# A nanobody against a Bacteroidaceae cupin protein

Our target was a cupin domain-containing protein from Bacteroidaceae.

Target sequence: MEQKDHAYHKKNIKKLPIIITTHGIGEKRVLLNSQETSTPLTQIAVTRLKAGEAAEEHLHPTMEEFFLFQKGDASMTVGKEQITCSSGDFISIPANTLHSLKAITDIEIITIGCAIH

Starting nanobody, numbered sequentially along the chain: EVQLVESGGGVVQPGRSLRLSCAASGFTFRYFSMHWVRQAPGKGLEWIGNIFGSRIANYNPSLKSLVTISRDDSTNTLYLQMNSLRAEDTAIYYCARDDGPEFTSGYPEFFDSWGKGTLVTVSS

This is the structural model for those sequences.
Amino acid sequence: MEQKDHAYHKKNIKKLPIIITTHGIGEKRVLLNSQETSTPLTQIAVTRLKAGEAAEEHLHPTMEEFFLFQKGDASMTVGKEQITCSSGDFISIPANTLHSLKAITDIEIITIGCAIH
Amino acid sequence: EVQLVESGGGVVQPGRSLRLSCAASGFTFRYFSMHWVRQAPGKGLEWIGNIFGSRIANYNPSLKSLVTISRDDSTNTLYLQMNSLRAEDTAIYYCARDDGPEFTSGYPEFFDSWGKGTLVTVSS
């Protein structure tokens, strides 16, 4: 049995399973999936990349994404702008916005997806 | 309008090979991870694999030795090569566009556009 119906959900990142991505790189631990909420949130996760790993340029027509960098350094391209990201940085990516991400060091990010209506 | 149109299905004998195509239009193809999924009669969806950008394809481990996924961004076409086909490979084969969260593990709930599928029947 998974989580029981309660007034709240509690999870510990250290006890969550690692989900191997479809890209064969990076590790994701899912804190919240779309089935656990009645909001447009699609996912809240902790995502780790090793230095040199990257998400190639892409966009999401149905979703906004939010990145809160916990550890390490990364480079992001958002539209035409290249930015560096490090611990404590928060980046929001609107739907239909081209972006890419490359880990400069090992990084850890809280990643949040939210569907648009 | 986003459109995905699969082709190349049909009846084939066991042991033969088959190449499926998915023609994409209405969006900038190279910016999306593209996936193949199949559904055998009476069964649930089975993820076959994906390919995104110019990177190497990733596969369902149980199918990795049997299939190859490729893409041609100049013609907006996704391909699935299947070899040594067996009766259990009979299914409707779908291509899908992924719009899931970063580094998603091929969850069909995040595929925002699907083709209508092409039927492959492996029969002697």

Every structure and binding effect here was predicted by computer, not measured in a laboratory.

## CDR1, CDR2 and the tip of CDR3

We began in the nanobody's CDR2 with G to L at position 53, which was predicted to bind worse. The glycine had only grazed the target's E56, and with leucine no reliable binding pose emerged. A branched side chain may have been awkward to fit there.

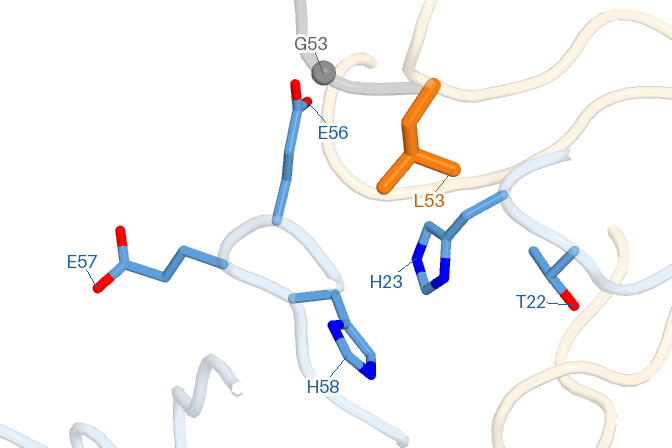
G to L at position 53, with the old residue in gray, the new one in orange, and target residues T22, H23, E56, E57 and H58 in blue. Dashes in these pictures mark polar contacts in a single prediction; a bond that most other predictions lack is treated as absent in the text.

Next came Y to N at position 31, in CDR1, predicted to be harmful. In the parent, meaning the best design so far, the tyrosine lay against the target's E57, L59 and L98. The variant could not be placed with confidence, but a small polar amide was plausibly a poor replacement for a ring covering two leucines.

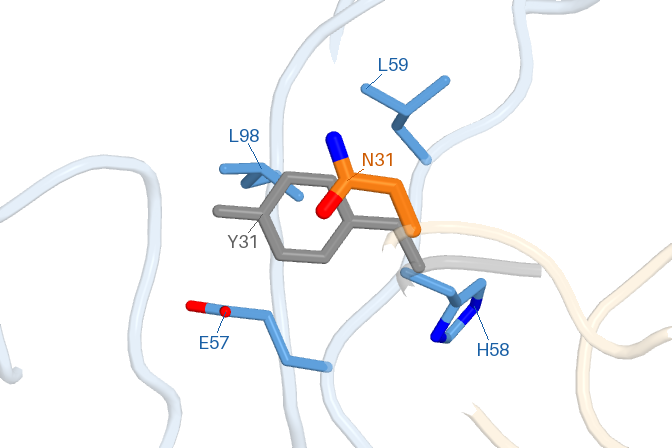
Y to N at position 31, beside target residues E57, H58, L59 and L98.

In CDR3, F to R at position 103 was predicted to bind about as well as the parent, which we kept, as we did after every tie. The phenylalanine had nestled among the target's T21, H23, T47, L49, A55 and L101. Arginine, a charged residue ill suited to that largely hydrophobic pocket, merely brushed target residues I19, I20, T22 and Q43. The binder's D99 and E102 also lost hydrogen bonds to the target's H60 and H58, respectively. The contacts did not explain why this cost so little.

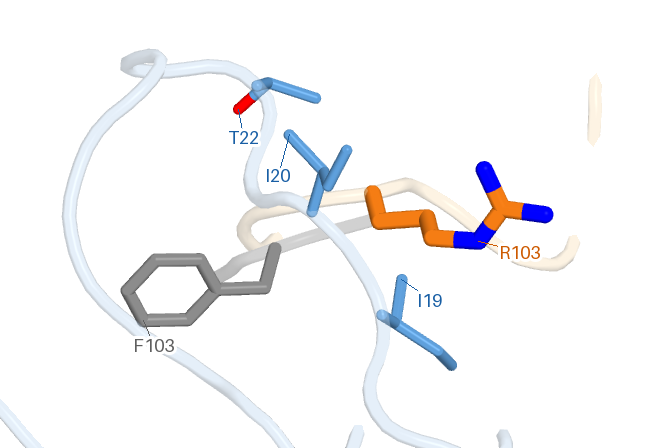
F to R at position 103, with the old binder laid onto the new pose, near target residues I19, I20 and T22.

Back in CDR2, G to K at position 53 was predicted to be harmless. Where glycine had skimmed the target's E56, lysine rested on its H58. The binder's F52 gained packing on target T22, while its T104 and S105 lost hydrogen bonds to target T22 and I20. Gains and losses may have cancelled.

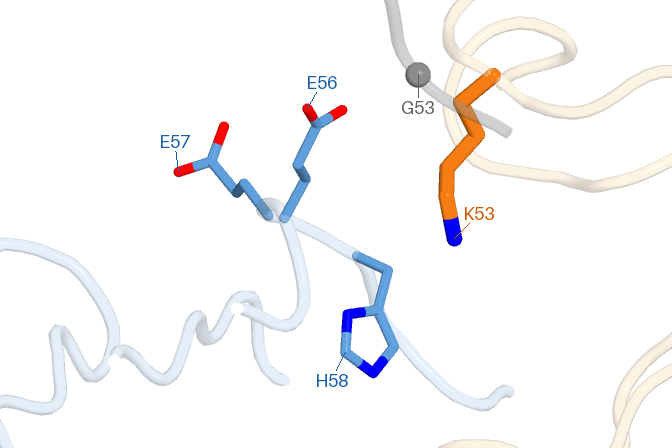
G to K at position 53, with target residues E56, E57 and H58.

The following round, G to H at position 53, was predicted to weaken binding. Glycine's faint contact with target E56 gave way to a complex with no dependable pose. Taken together, these substitutions suggested that the site could accommodate a slender, flexible chain more easily than a branch or a ring.

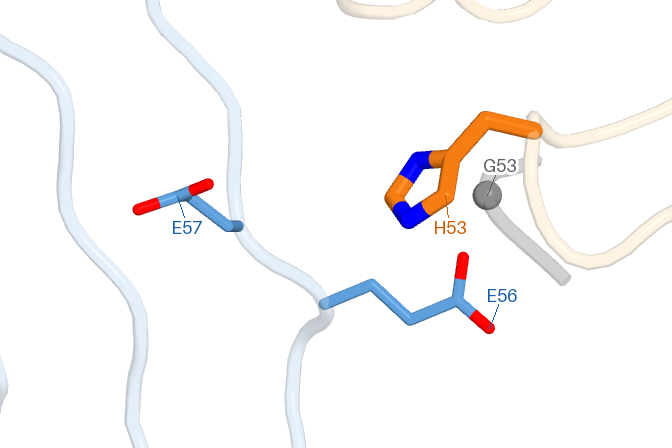
G to H at position 53, with target residues E56 and E57.

In CDR1, F to V at position 32 was predicted to bind worse. The ring had covered the target's L59 and P61, and the valine variant found no convincing pose. Valine was hydrophobic too, but perhaps too short to reach that patch.

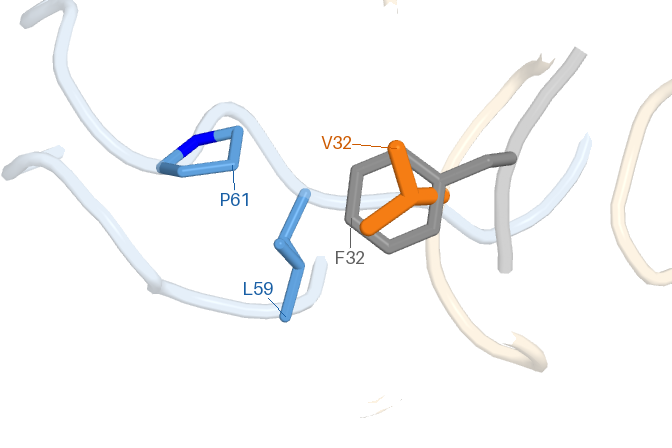
F to V at position 32, beside target residues L59 and P61.

Then R to Y at position 55, in CDR2, left predicted binding about the same. Arginine had leaned on the target's E56, whereas tyrosine made no lasting target contact. Despite the opposite charges, that pairing apparently contributed little.

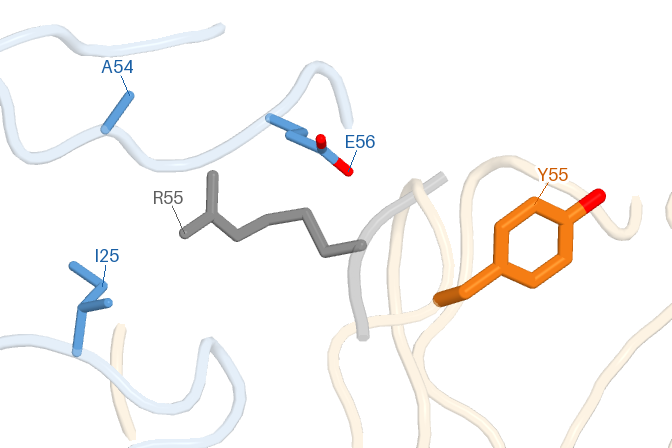
R to Y at position 55, with target residues I25, A54 and E56.

We returned to CDR1 with F to Y at position 32, a substitution predicted to be harmful. Phenylalanine's packing against target L59 and P61 was replaced by an uncertain pose. The only chemical difference was a hydroxyl, so the extra length or polarity may have suited this nonpolar spot poorly.

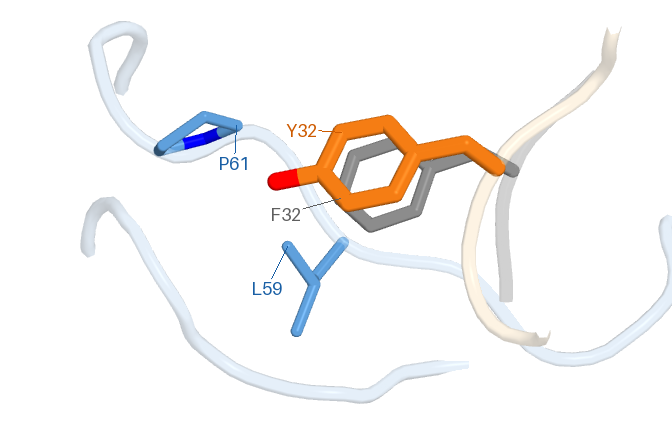
F to Y at position 32, beside target residues L59 and P61.

At the tip of CDR3, F to H at position 103 was predicted to be neutral. Histidine gave up phenylalanine's pocket and lay against the target's K28. The binder's D99 lost its hydrogen bond to target H60, and its E102 lost both a backbone hydrogen bond to target E65 and packing on target F67. As with arginine, the contacts left the tie unexplained.

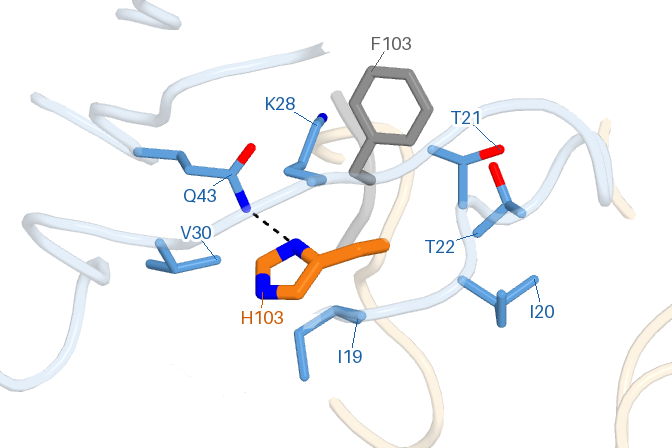
F to H at position 103, with the old binder laid onto the new pose, near target residues including T21, K28 and Q43.

With S to T at position 54, in CDR2, the design was predicted to bind much like the parent. Serine had scarcely reached the target's E56, and threonine held no steady contact, so there was little to lose locally. Hydrogen bonds from the binder's T104 to target T22 and from its S105 to target I20 also disappeared, without evident cost.

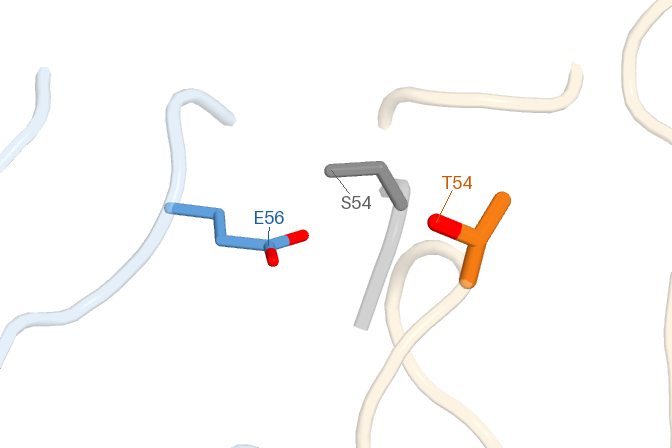
S to T at position 54, with target residue E56.

## The base and flank of CDR3

R to N at position 97, at the base of CDR3, was predicted to bind worse. The arginine had made only glancing contact with the target's P61, yet the asparagine variant had no trustworthy pose. So light a contact could hardly account for the result.

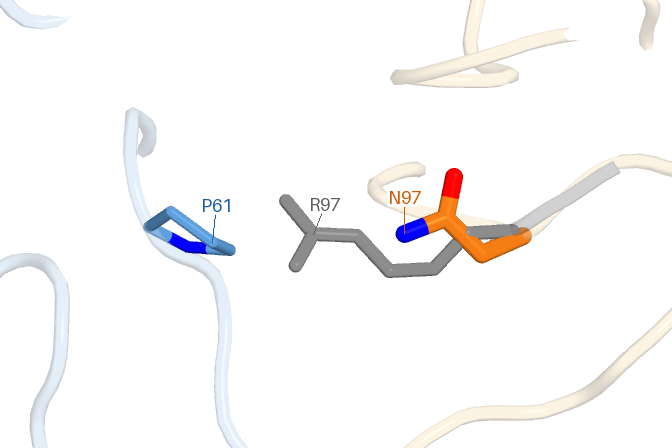
R to N at position 97, near target residue P61.

At the same site, R to G at position 97 was predicted to bind far worse. Again, a light touch on target P61 gave way to an unresolved pose. One reading was that arginine supported the shape of CDR3, and that glycine, with its flexible backbone, did so even less than asparagine.

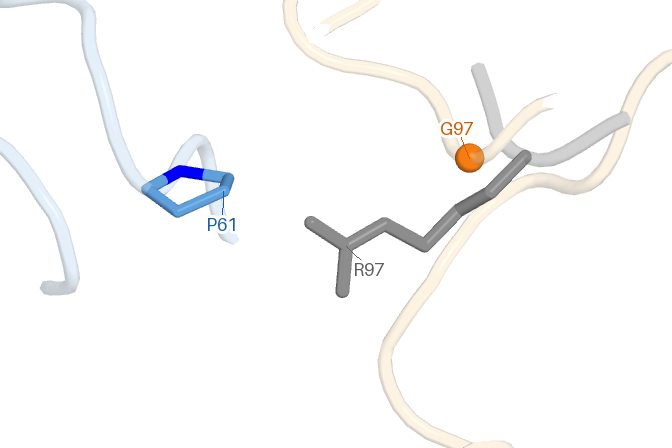
R to G at position 97, near target residue P61.

Farther along the loop, G to Q at position 106 was predicted to be harmless. A marginal contact with the target's T22 became an equally marginal one with its I20, and the binder's D99 lost its hydrogen bond to target H60. This position seemed to have room for a side chain but little for glutamine to hold.

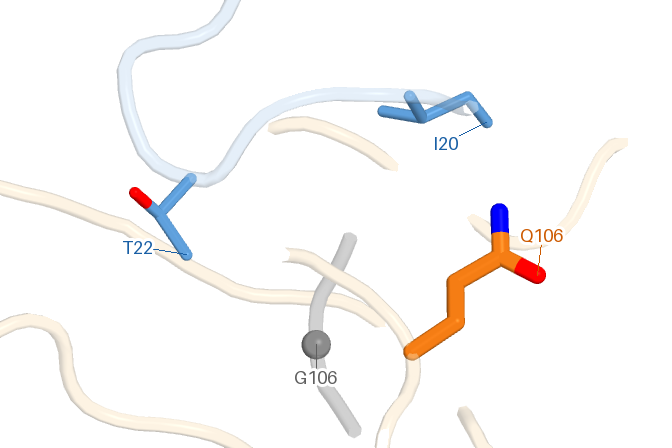
G to Q at position 106, with target residues I20 and T22.

## Facing the target's I19 to H23 loop

Still working from the starting sequence, we came to N to D at position 50, in CDR2, which was predicted to bind better. Asparagine had grazed the target's T22, and aspartate lightly touched its H23 as well. Meanwhile, the binder's T104 and S105 lost hydrogen bonds to target T22 and I20. A carboxylate can accept hydrogen bonds from threonine and histidine, which may have helped, though these faint contacts did not establish the cause. The D50 design became the parent.

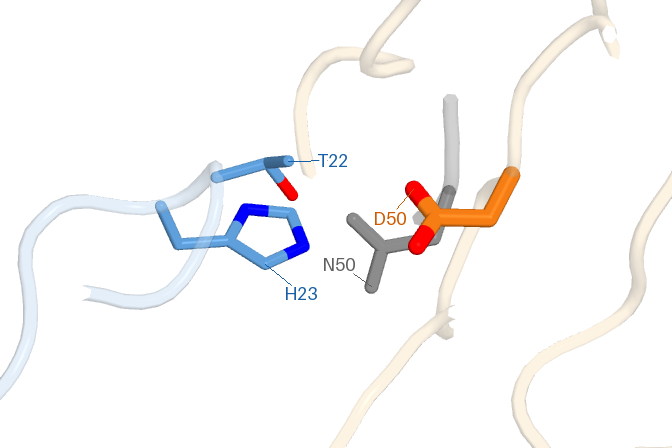
N to D at position 50, with target residues T22 and H23.

On that parent, Y to F at position 107, in CDR3, was predicted to make little difference. Tyrosine had just reached the target's I19, while phenylalanine packed against it, a natural pairing of nonpolar groups. The binder's F103 gained contact with target L101, and its T104 recovered a backbone hydrogen bond to target T22. These additions brought no clear predicted benefit, so Y107 stayed.

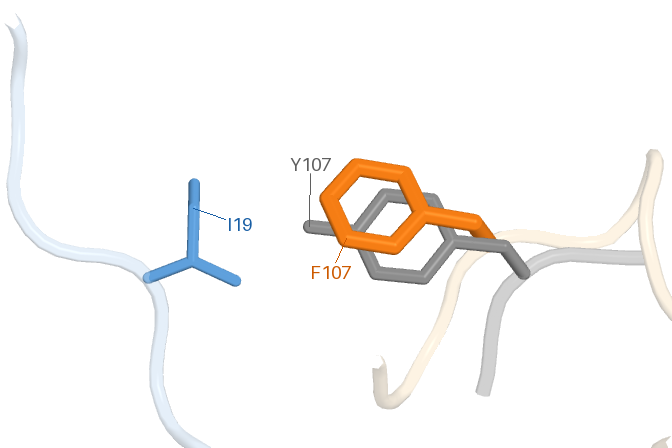
Y to F at position 107, beside target residue I19.

## Facing the target's E56 to P61 stretch

In CDR1, F to L at position 32 was predicted to be helpful. Phenylalanine had contacted the target's L59 and P61, and leucine kept only P61. However, the binder's Y31 gained packing on target L59, and its R97 on target P61. Leucine, longer than valine and without tyrosine's hydroxyl, may have filled the site while letting its neighbors settle closer. Bear in mind that those earlier substitutions were made without D50. We carried L32 forward alongside D50.

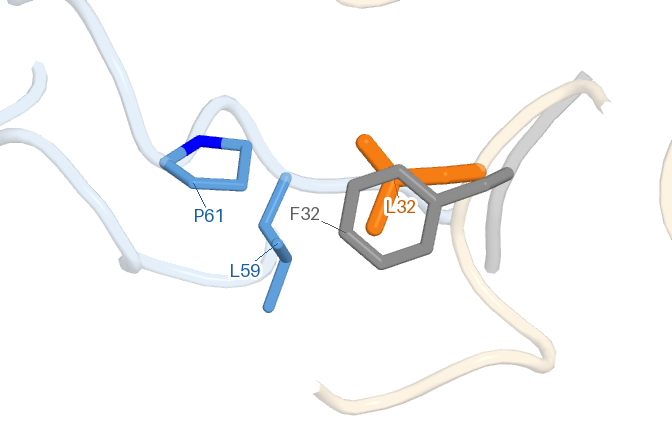
F to L at position 32, beside target residues L59 and P61.

In CDR2, F to K at position 52 was predicted to bind better than that parent. The phenylalanine had been resting on the target's E56 and H58, and lysine lay along its H23 and E56. The backbones of the binder's G53 and S54 gained hydrogen bonds to target E56, and its L32 now reached target L59. A flexible, positive side chain plausibly suited the acidic E56 and let CDR2 draw nearer. We kept K52.

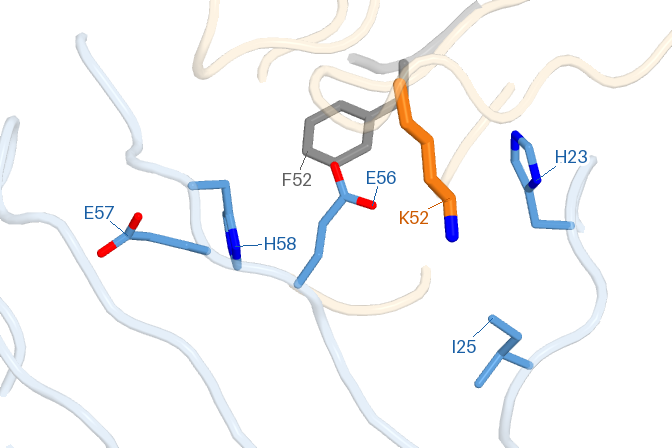
F to K at position 52, with target residues H23, I25, E56, E57 and H58.

## The whole interface

The best design overall combined N to D at position 50, F to L at position 32 and F to K at position 52. It was predicted to bind far better than the starting nanobody, and its interface was modelled with confidence.

Final sequence: EVQLVESGGGVVQPGRSLRLSCAASGFTFRYLSMHWVRQAPGKGLEWIGDIKGSRIANYNPSLKSLVTISRDDSTNTLYLQMNSLRAEDTAIYYCARDDGPEFTSGYPEFFDSWGKGTLVTVSS

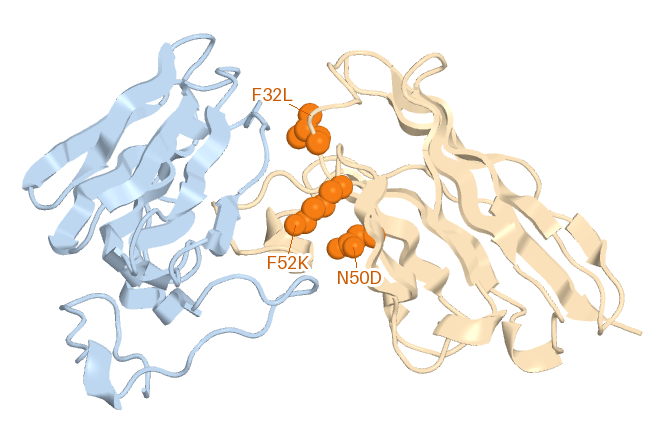
The whole final complex, with the target in pale blue, the binder in pale orange and the side chains that differ from the start as orange spheres.

So what did this target want from a binder? In CDR1, the predictions favored nonpolar packing, with Y31 on the target's L59 and L98, and a medium-sized leucine at position 32 on its L59 and P61. In CDR2, they favored an acid at position 50, which in the final model hydrogen bonded to target T22 and H23, and a lysine at position 52 beside target E56.

CDR3 supplied much of the remaining interface. Its D99 hydrogen bonded to target H60 and T62, and its E102 to target H58 and H99, although neither acid was ever substituted. Its F103 occupied the pocket around target L49 and L101, yet arginine and histidine were tolerated there with different contacts.

The predictions argued against asparagine at binder position 31, valine or tyrosine at 32, and leucine or histidine at 53. They also favored keeping arginine at 97, where a residue that at first hardly met the target gave the largest predicted loss when replaced by glycine.